Mutating a Minibinder Against a MarR Family Regulator

The starting design is a helical minibinder of 94 residues, set with its first two helices and their connecting loop against a DNA-binding MarR family transcriptional regulator from Novosphingobium. All structures and binding effects described here come from computation, not from experiment.

Target sequence: MASDAAPPATIEALEAQLSYLINRLASHGQSRLGAMLKQSGASLIVLRTLSVLHIEGGLTINEIAERTFSEQSKASRTIDSMVAAGLVERHTPDNDLRRREVVLTQAGRKLLLDCWPQMELFNALVCKGISEEDLATTRRVLMAMTANLRP

Starting design: SDDDEEEVEELRERLERNAKRFEEHGLDEMDPDELKVVIKFAMQIIQEFEELAARASGRARRRAEEFAEYVRRALPELRRLLAEKEREEARRRQ

In silico complex, binder last:
Amino acid sequence: MASDAAPPATIEALEAQLSYLINRLASHGQSRLGAMLKQSGASLIVLRTLSVLHIEGGLTINEIAERTFSEQSKASRTIDSMVAAGLVERHTPDNDLRRREVVLTQAGRKLLLDCWPQMELFNALVCKGISEEDLATTRRVLMAMTANLRP
Amino acid sequence: SDDDEEEVEELRERLERNAKRFEEHGLDEMDPDELKVVIKFAMQIIQEFEELAARASGRARRRAEEFAEYVRRALPELRRLLAEKEREEARRRQ
């Protein structure tokens, strides 16, 4: 008797799996947002990093990696590049001399604010033609799926 | 002051860059939700210029007031375009 673990019989069935749909959306979204941001000189990882630092103030590289969904080594290389570009700087808080934080500069804040309308246009594009009811359901389902994968 | 004039220049640059990006995106190609992003930006930057004008003096104040008025004069056309696009979308849904 054949196992339910067998691959789907058709490409259409494979592509309809939620894991494939999610990955395809993410891939297309990253490509499209990257093109929209090209003239700004900012990449998606740079803008995510600026966004979390704007909200949180100062974060270690490990905390940045966690919040930007990136590996620590990639976050570290991104921060090195951003320091060289003057967008962020390293800081040791007076109240904890062992903590190595990254903080926004004025130039980093300016770049974030300059680019944020493009981030909003991207979201409007992704949601085009989708009802508010379906969007609300989608948010709930994606959050539930994400929670199922947390350790 | 020099700080106020720098602040006006930073806001002007943000206005200029984003206005150019919206035009390159194509205002006539935008759907209603995209146009709402443009209108939201315009309203927010008017507020920032007006707040700066309220605390600045001299040239910085005059420049902030002029930029706020410039953007304010564009709002009716943006709102007219939004209404047009909303009517087009409603006709397609029937």
């Amino acid at each position: 008797m054949a196992s339910d673990a067998a691959p789907p019989a058709t490409i259409e069935a494979l592509e309809a799996q939620l894991s494939y749909l999610i990955n395809r959306l993410a891939s297309h979204g990253q490509s499209r947002l990257g093109a929209m941001l090209k003239q700004s000189g900012a990449s998606l990882i740079v803008l995510r990093t600026l966004s979390v630092l704007h909200i949180e103030g100062g974060l270690t590289i490990n905390e940045i990696a966690e919040r930007t969904f990136s590996e620590q080594s990639k976050a570290s290389r991104t921060i090195d590049s951003m320091v060289a570009a003057g967008l962020v700087e390293r800081h040791t808080p007076d109240n904890d001399l062992r903590r190595r934080e990254v903080v926004l500069t004025q130039a980093g804040r300016k770049l974030l604010l300059d680019c944020w309308p493009q981030m909003e246009l991207f979201n409007a594009l992704v949601c085009k033609g989708i009802s508010e009811e379906d969007l609300a359901t989608t948010r709930r389902v994606l959050m539930a799926m994400t929670a199922n994968l947390r350790p | 002051s020099d700080d106020d004039e720098e602040e006006v220049e930073e806001l002007r640059e943000r206005l200029e860059r984003n206005a150019k990006r919206f035009e390159e995106h194509g205002l006539d190609e935008m759907d209603p939700d995209e146009l709402k992003v443009v209108i939201k930006f315009a309203m927010q930057i008017i507020q920032e210029f007006e707040e700066l004008a309220a605390r600045a003096s001299g040239r910085a104040r005059r420049r902030a007031e002029e930029f706020a008025e410039y953007v304010r004069r564009a709002l009716p056309e943006l709102r007219r375009l939004l209404a047009e696009k909303e009517r087009e979308e409603a006709r397609r849904r029937q």

On the binder's first helix, Glu13 and Arg17 form salt bridges with target Lys110 and Asp114, respectively, while Arg14 lies against target Leu113 and Asp114. Binder Asn18 and Arg21 hydrogen bond to the backbone of that aspartate. Binder Phe22, Met30, Glu34, Val37 and Phe41 gather around target Pro117 and Leu121, and binder Lys40 pairs with target Glu120. Each variant mutates the binder and is compared with the baseline, the best design up to that point.

The L52I variant scores about level with the baseline. Position 52 lies on the second helix, and neither leucine nor its isomer makes a lasting contact with the target. A salt bridge appears elsewhere, between binder Arg21 and target Asp114, but brings no clear benefit, and Leu52 stays.

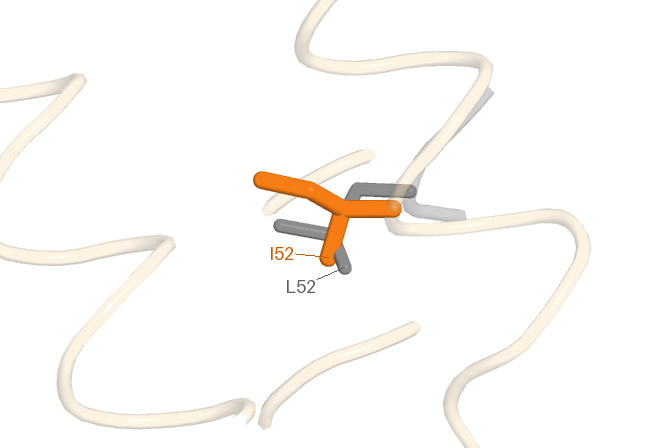
L52I, with the old side chain gray and the new one orange; target residues, blue in these close-ups, are too distant to be drawn here. The close-ups each come from a single predicted structure, whose polar contacts are dashed; the text goes by what most predictions agree on, which may be fewer bonds.

D31V leaves predicted binding essentially unchanged. In the binder's loop, valine rests against target Lys128 just as aspartate does, suggesting that this contact does not depend on a negative charge. Binder Arg21 gains a salt bridge to target Asp114, while binder Met30 loses touch with target Leu121. The mutation is not kept.

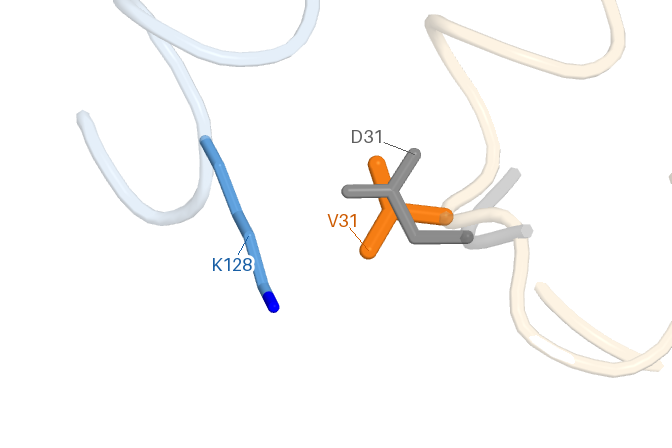
D31V beside target Lys128.

R21F is predicted to improve binding. Arginine at this first-helix position touches target Gln118 and hydrogen bonds to the backbone of Asp114. Phenylalanine gives up that bond but reaches target Met36 and Leu121 as well as Gln118, and its ring probably covers these nonpolar side chains better than a charged group can. Elsewhere, binder Arg14 gains a salt bridge to target Asp114, and binder His25 and Glu34 meet target Leu121 and Ala124, respectively, although binder Phe22 leaves target Pro117. This variant becomes the baseline.

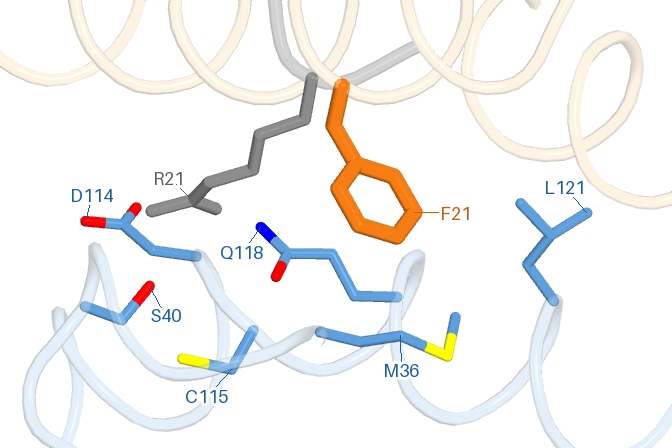
R21F among target Met36, Ser40, Asp114, Cys115, Gln118 and Leu121.

The neighboring mutation F22N gives a far poorer predicted binder. Phe22 lies against target Leu121, whereas the asparagine variant cannot be placed on the target with any confidence. A small amide is presumably a poor substitute for a ring that shields a leucine and may also support the binder's own helices. Phe22 is retained.

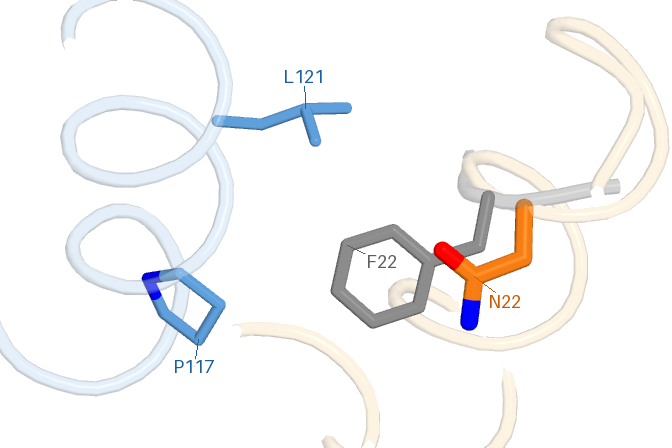
F22N, with the variant laid onto the earlier design's pose, near target Pro117 and Leu121.

F21S is predicted to destabilize the complex severely. Serine hydrogen bonds to target Gln118 but is too short to preserve the ring's contacts with Met36 and Leu121. Binder Glu24 also gains a hydrogen bond to target Gln39. These polar interactions apparently cannot repay the loss of nonpolar packing, and Phe21 stays.

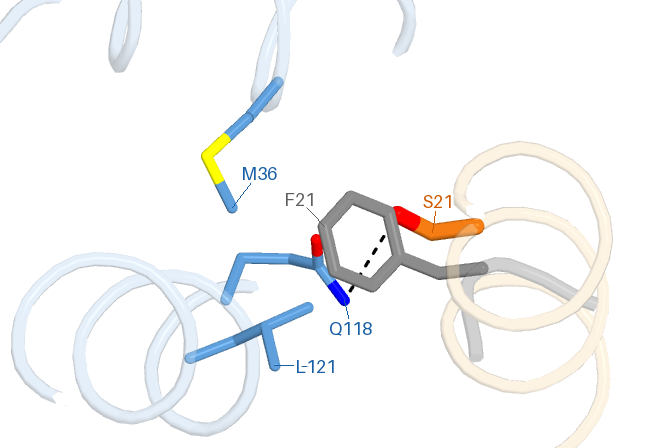
F21S with target Met36, Gln118 and Leu121.

With E10D, predicted binding hardly moves. The mutation shortens an acidic side chain on the first helix by one methylene group, and both versions touch target Lys110. The baseline keeps glutamate.

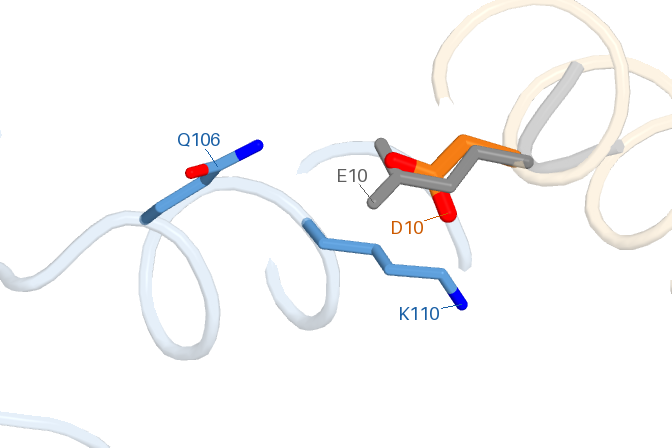
E10D near target Gln106 and Lys110.

R17Y also scores close to the baseline. On the first helix, Arg17 forms a salt bridge with target Asp114 but sits near the like charge of target Lys110. Tyrosine removes both interactions, lying against Asp114 and Gln118 and hydrogen bonding to the latter, while binder Glu34 loses its contact with target Ala124. The gains and losses plausibly cancel, and Arg17 remains.

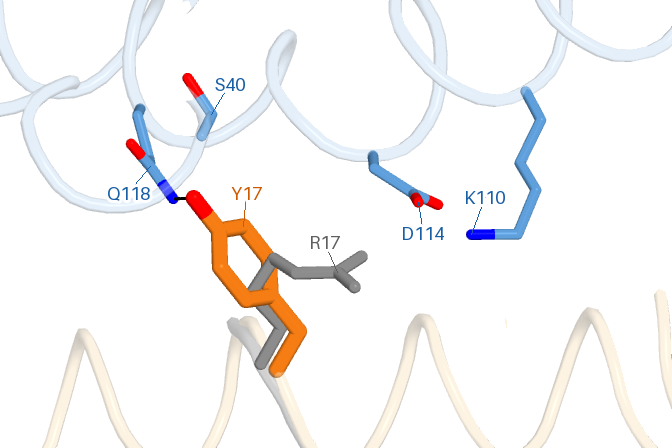
R17Y among target Ser40, Lys110, Asp114 and Gln118.

F21Y is predicted to impair binding. Tyrosine still touches target Gln118 and Leu121 but loses Met36, and binder Glu34 no longer reaches target Ala124. The added hydroxyl may be hard to accommodate beside the methionine. Of the four residues tried here, only phenylalanine contacts Met36, which suggests that the site favors a large, wholly nonpolar side chain. Phe21 is kept.

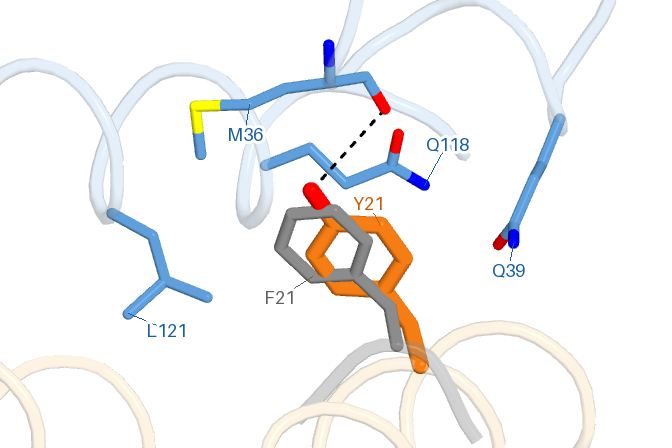
F21Y with target Met36, Gln39, Gln118 and Leu121.

The N18F variant falls far below the baseline. Asn18, on the first helix, hydrogen bonds to the backbone of target Asp114 and sits against Pro117; with phenylalanine, no reliable bound arrangement emerges. The ring cannot make that hydrogen bond and is probably too bulky for so close an approach to the target's main chain. Asparagine stays.

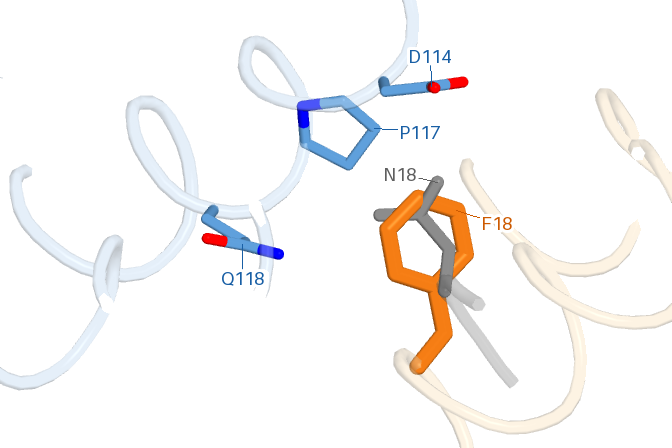
N18F beside target Asp114, Pro117 and Gln118.

H25E yields a better predicted binder. His25, late in the first helix, touches target Leu121. Glutamate preserves this contact and adds a salt bridge to target Arg32. It seems suited to the border of the nonpolar patch, where its methylene groups can lie against the leucine while its carboxylate meets a positive charge. The mutation joins R21F in the baseline.

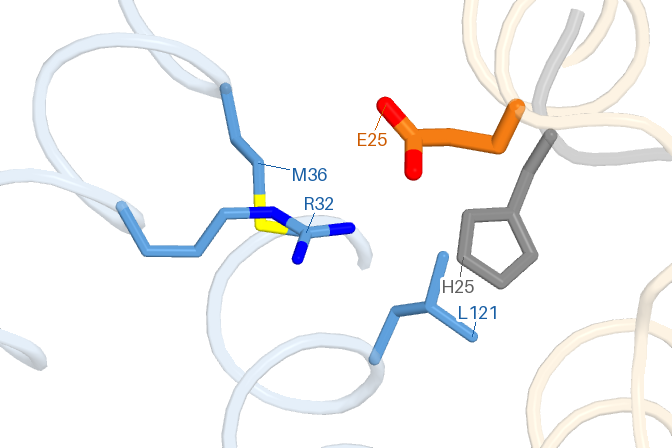
H25E with target Arg32, Met36 and Leu121.

On this new baseline, E10D makes no appreciable difference to predicted binding. Aspartate touches target Lys110 as glutamate does, so the shorter reach seems to cost nothing. It is not adopted.

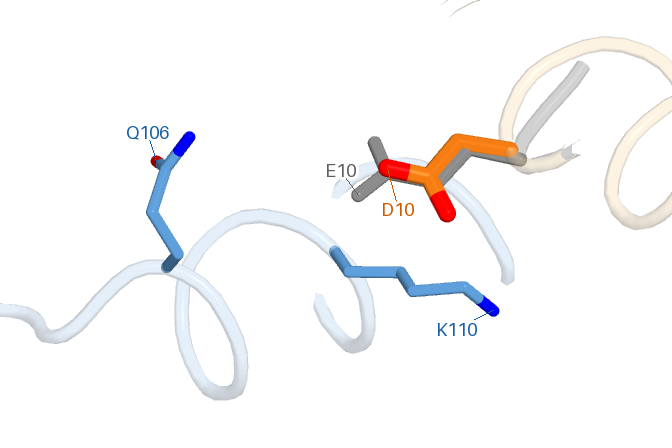
E10D beside target Gln106 and Lys110.

R14A is predicted to impair binding greatly. From the first helix, Arg14 extends across target Leu113 and Asp114 and forms a salt bridge with the latter; alanine retains only a simple contact with Asp114. The effects spread, as binder Glu25 loses target Arg32 and Leu121, and binder Met30 also loses Leu121. Binder Phe22 and Val37 now touch target Pro117. Arginine's length and charge therefore appear to hold the whole helix in position, and it is retained.

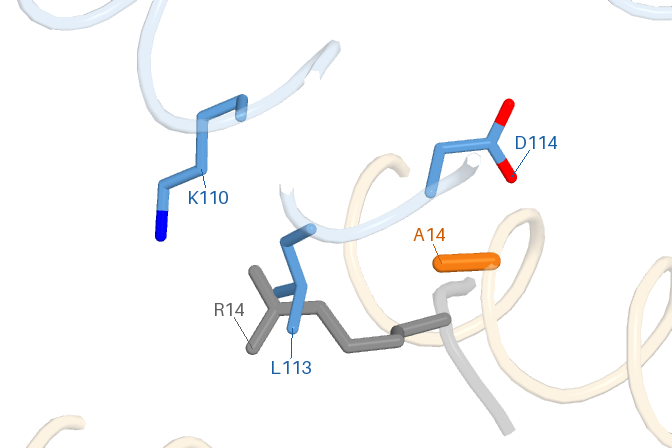
R14A with target Lys110, Leu113 and Asp114.

The charge reversal D33R is predicted to stabilize the complex. Asp33, near the start of the second helix, only grazes target Ala124. Arginine lies along target Ala124 and Cys127, hydrogen bonds to the backbone of Cys127 and Ile130, and forms a salt bridge with Glu132. Its long chain and guanidinium group seem well matched to a site offering backbone carbonyls and an acid beyond aspartate's reach. Binder Glu29 also gains a backbone hydrogen bond to target Lys128. D33R is carried forward with R21F and H25E.

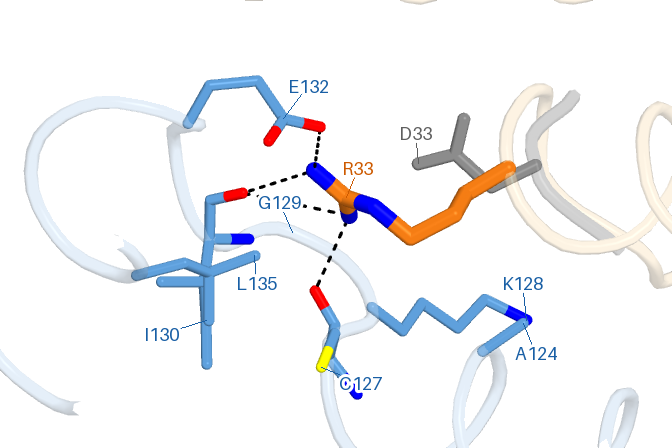
D33R among target Ala124, Cys127, Lys128, Gly129, Ile130, Glu132 and Leu135.

E24L scores far below the baseline. Glu24, on the first helix, just brushes target Gln39, and leucine makes no persistent contact with the target. Binder Asp31 meanwhile gains a hydrogen bond to the backbone of target Gly129. These small changes do not explain so large a drop. Glu24 stays.

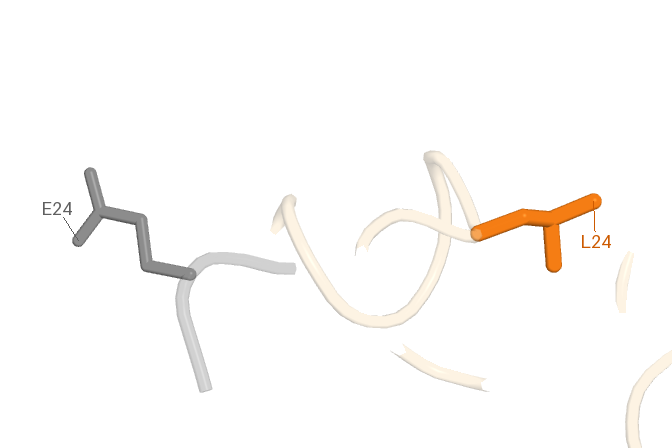
E24L, with the old binder laid onto the new pose and no target residue near enough to draw.

With Arg33 in place, E10D again scores about the same as the baseline. The contact with target Lys110 persists with either acid, and glutamate remains.

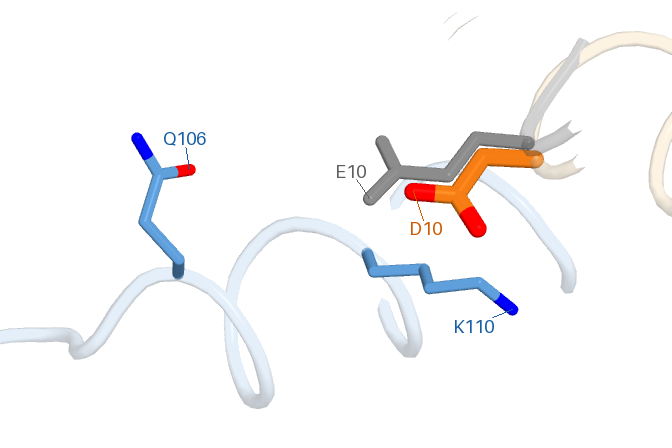
E10D next to target Gln106 and Lys110.

E48A has little effect on predicted binding. Neither glutamate nor alanine at this second-helix position holds a contact with the target, so removing the charge presumably takes nothing from the interface. The baseline is unchanged.

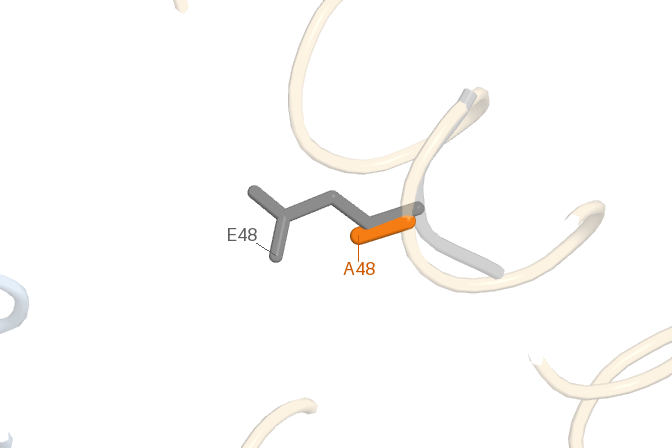
E48A, with no target residue close enough to be drawn.

E34Y is predicted to destabilize the complex markedly. In the baseline, Glu34 on the second helix touches target Leu121, Ala124 and Leu125 and forms a salt bridge with Lys128. Tyrosine keeps only Leu121. Elsewhere, the contacts of binder Arg14, Glu25 and Glu29 with target Asp114, Leu121 and Lys128, respectively, are reduced or lost, while binder Phe22 and Lys40 gain packing against target Pro117 and Glu120. The rigid, uncharged ring probably fits poorly where glutamate supplies both packing and charge pairing. Glu34 is retained.

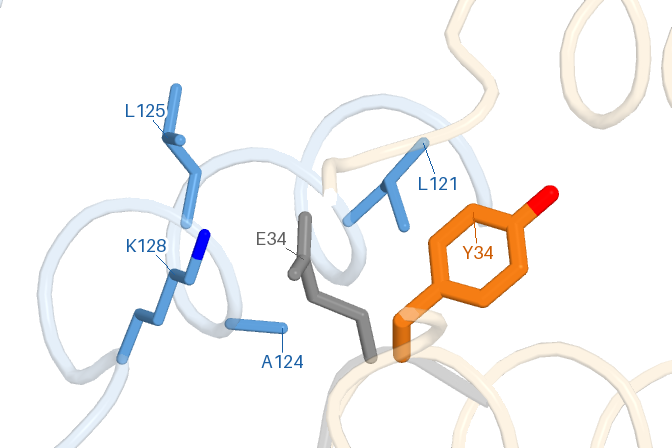
E34Y with target Leu121, Ala124, Leu125 and Lys128.

R62E is neither a better nor a poorer predicted binder to any clear degree. This charge reversal lies on the third helix, where neither residue engages the target. Binder Asn18 gains a hydrogen bond to target Gln118 without evident benefit, and Arg62 stays.

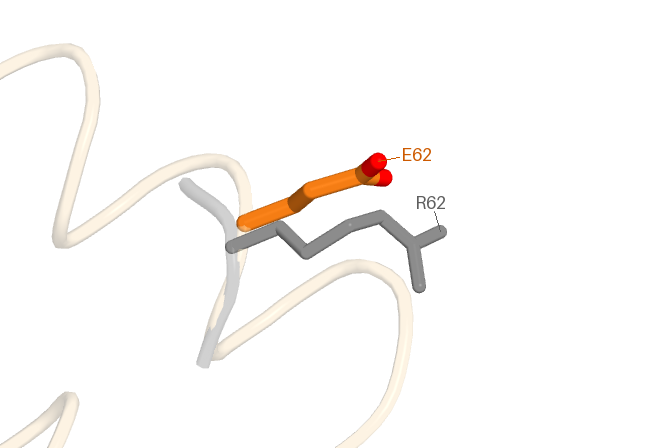
R62E, with no target residue within drawing distance.

The best design overall combines R21F, H25E and D33R. It is a far better predicted binder than the starting design, and its interface is modelled with confidence.

Final design: SDDDEEEVEELRERLERNAKFFEEEGLDEMDPRELKVVIKFAMQIIQEFEELAARASGRARRRAEEFAEYVRRALPELRRLLAEKEREEARRRQ

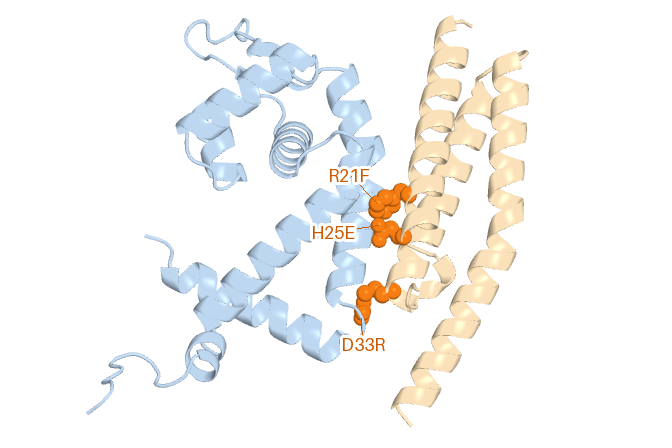
The whole final complex, with the target pale blue, the binder pale orange and the side chains that differ from the start as orange spheres.

Against this target, the predictions favor a nonpolar center bordered by well-matched polar groups. The center is binder Phe21, covering target Met36 and Leu121, together with binder Phe22 on the same leucine. Binder Met30, Val37 and Phe41 extend the packing over target Leu121 and Pro117, although they were not mutated. Around this center, the favored binder residues are arginine at 14 for target Asp114, a compact asparagine at 18 for that residue's backbone, glutamates at 25 and 34 for target Arg32 and Lys128, and arginine at 33 for target Glu132 and the nearby backbone.

The predictions argue against a small or polar residue at binder position 21, even tyrosine, and against asparagine at 22, alanine at 14 or the rings tried at 18 and 34. Leucine at 24 is also disfavored, for reasons that remain unclear. Positions 10, 17 and 31 tolerate the substitutions tried, as do 48, 52 and 62 away from the interface, but none of those changes brings a clear predicted gain.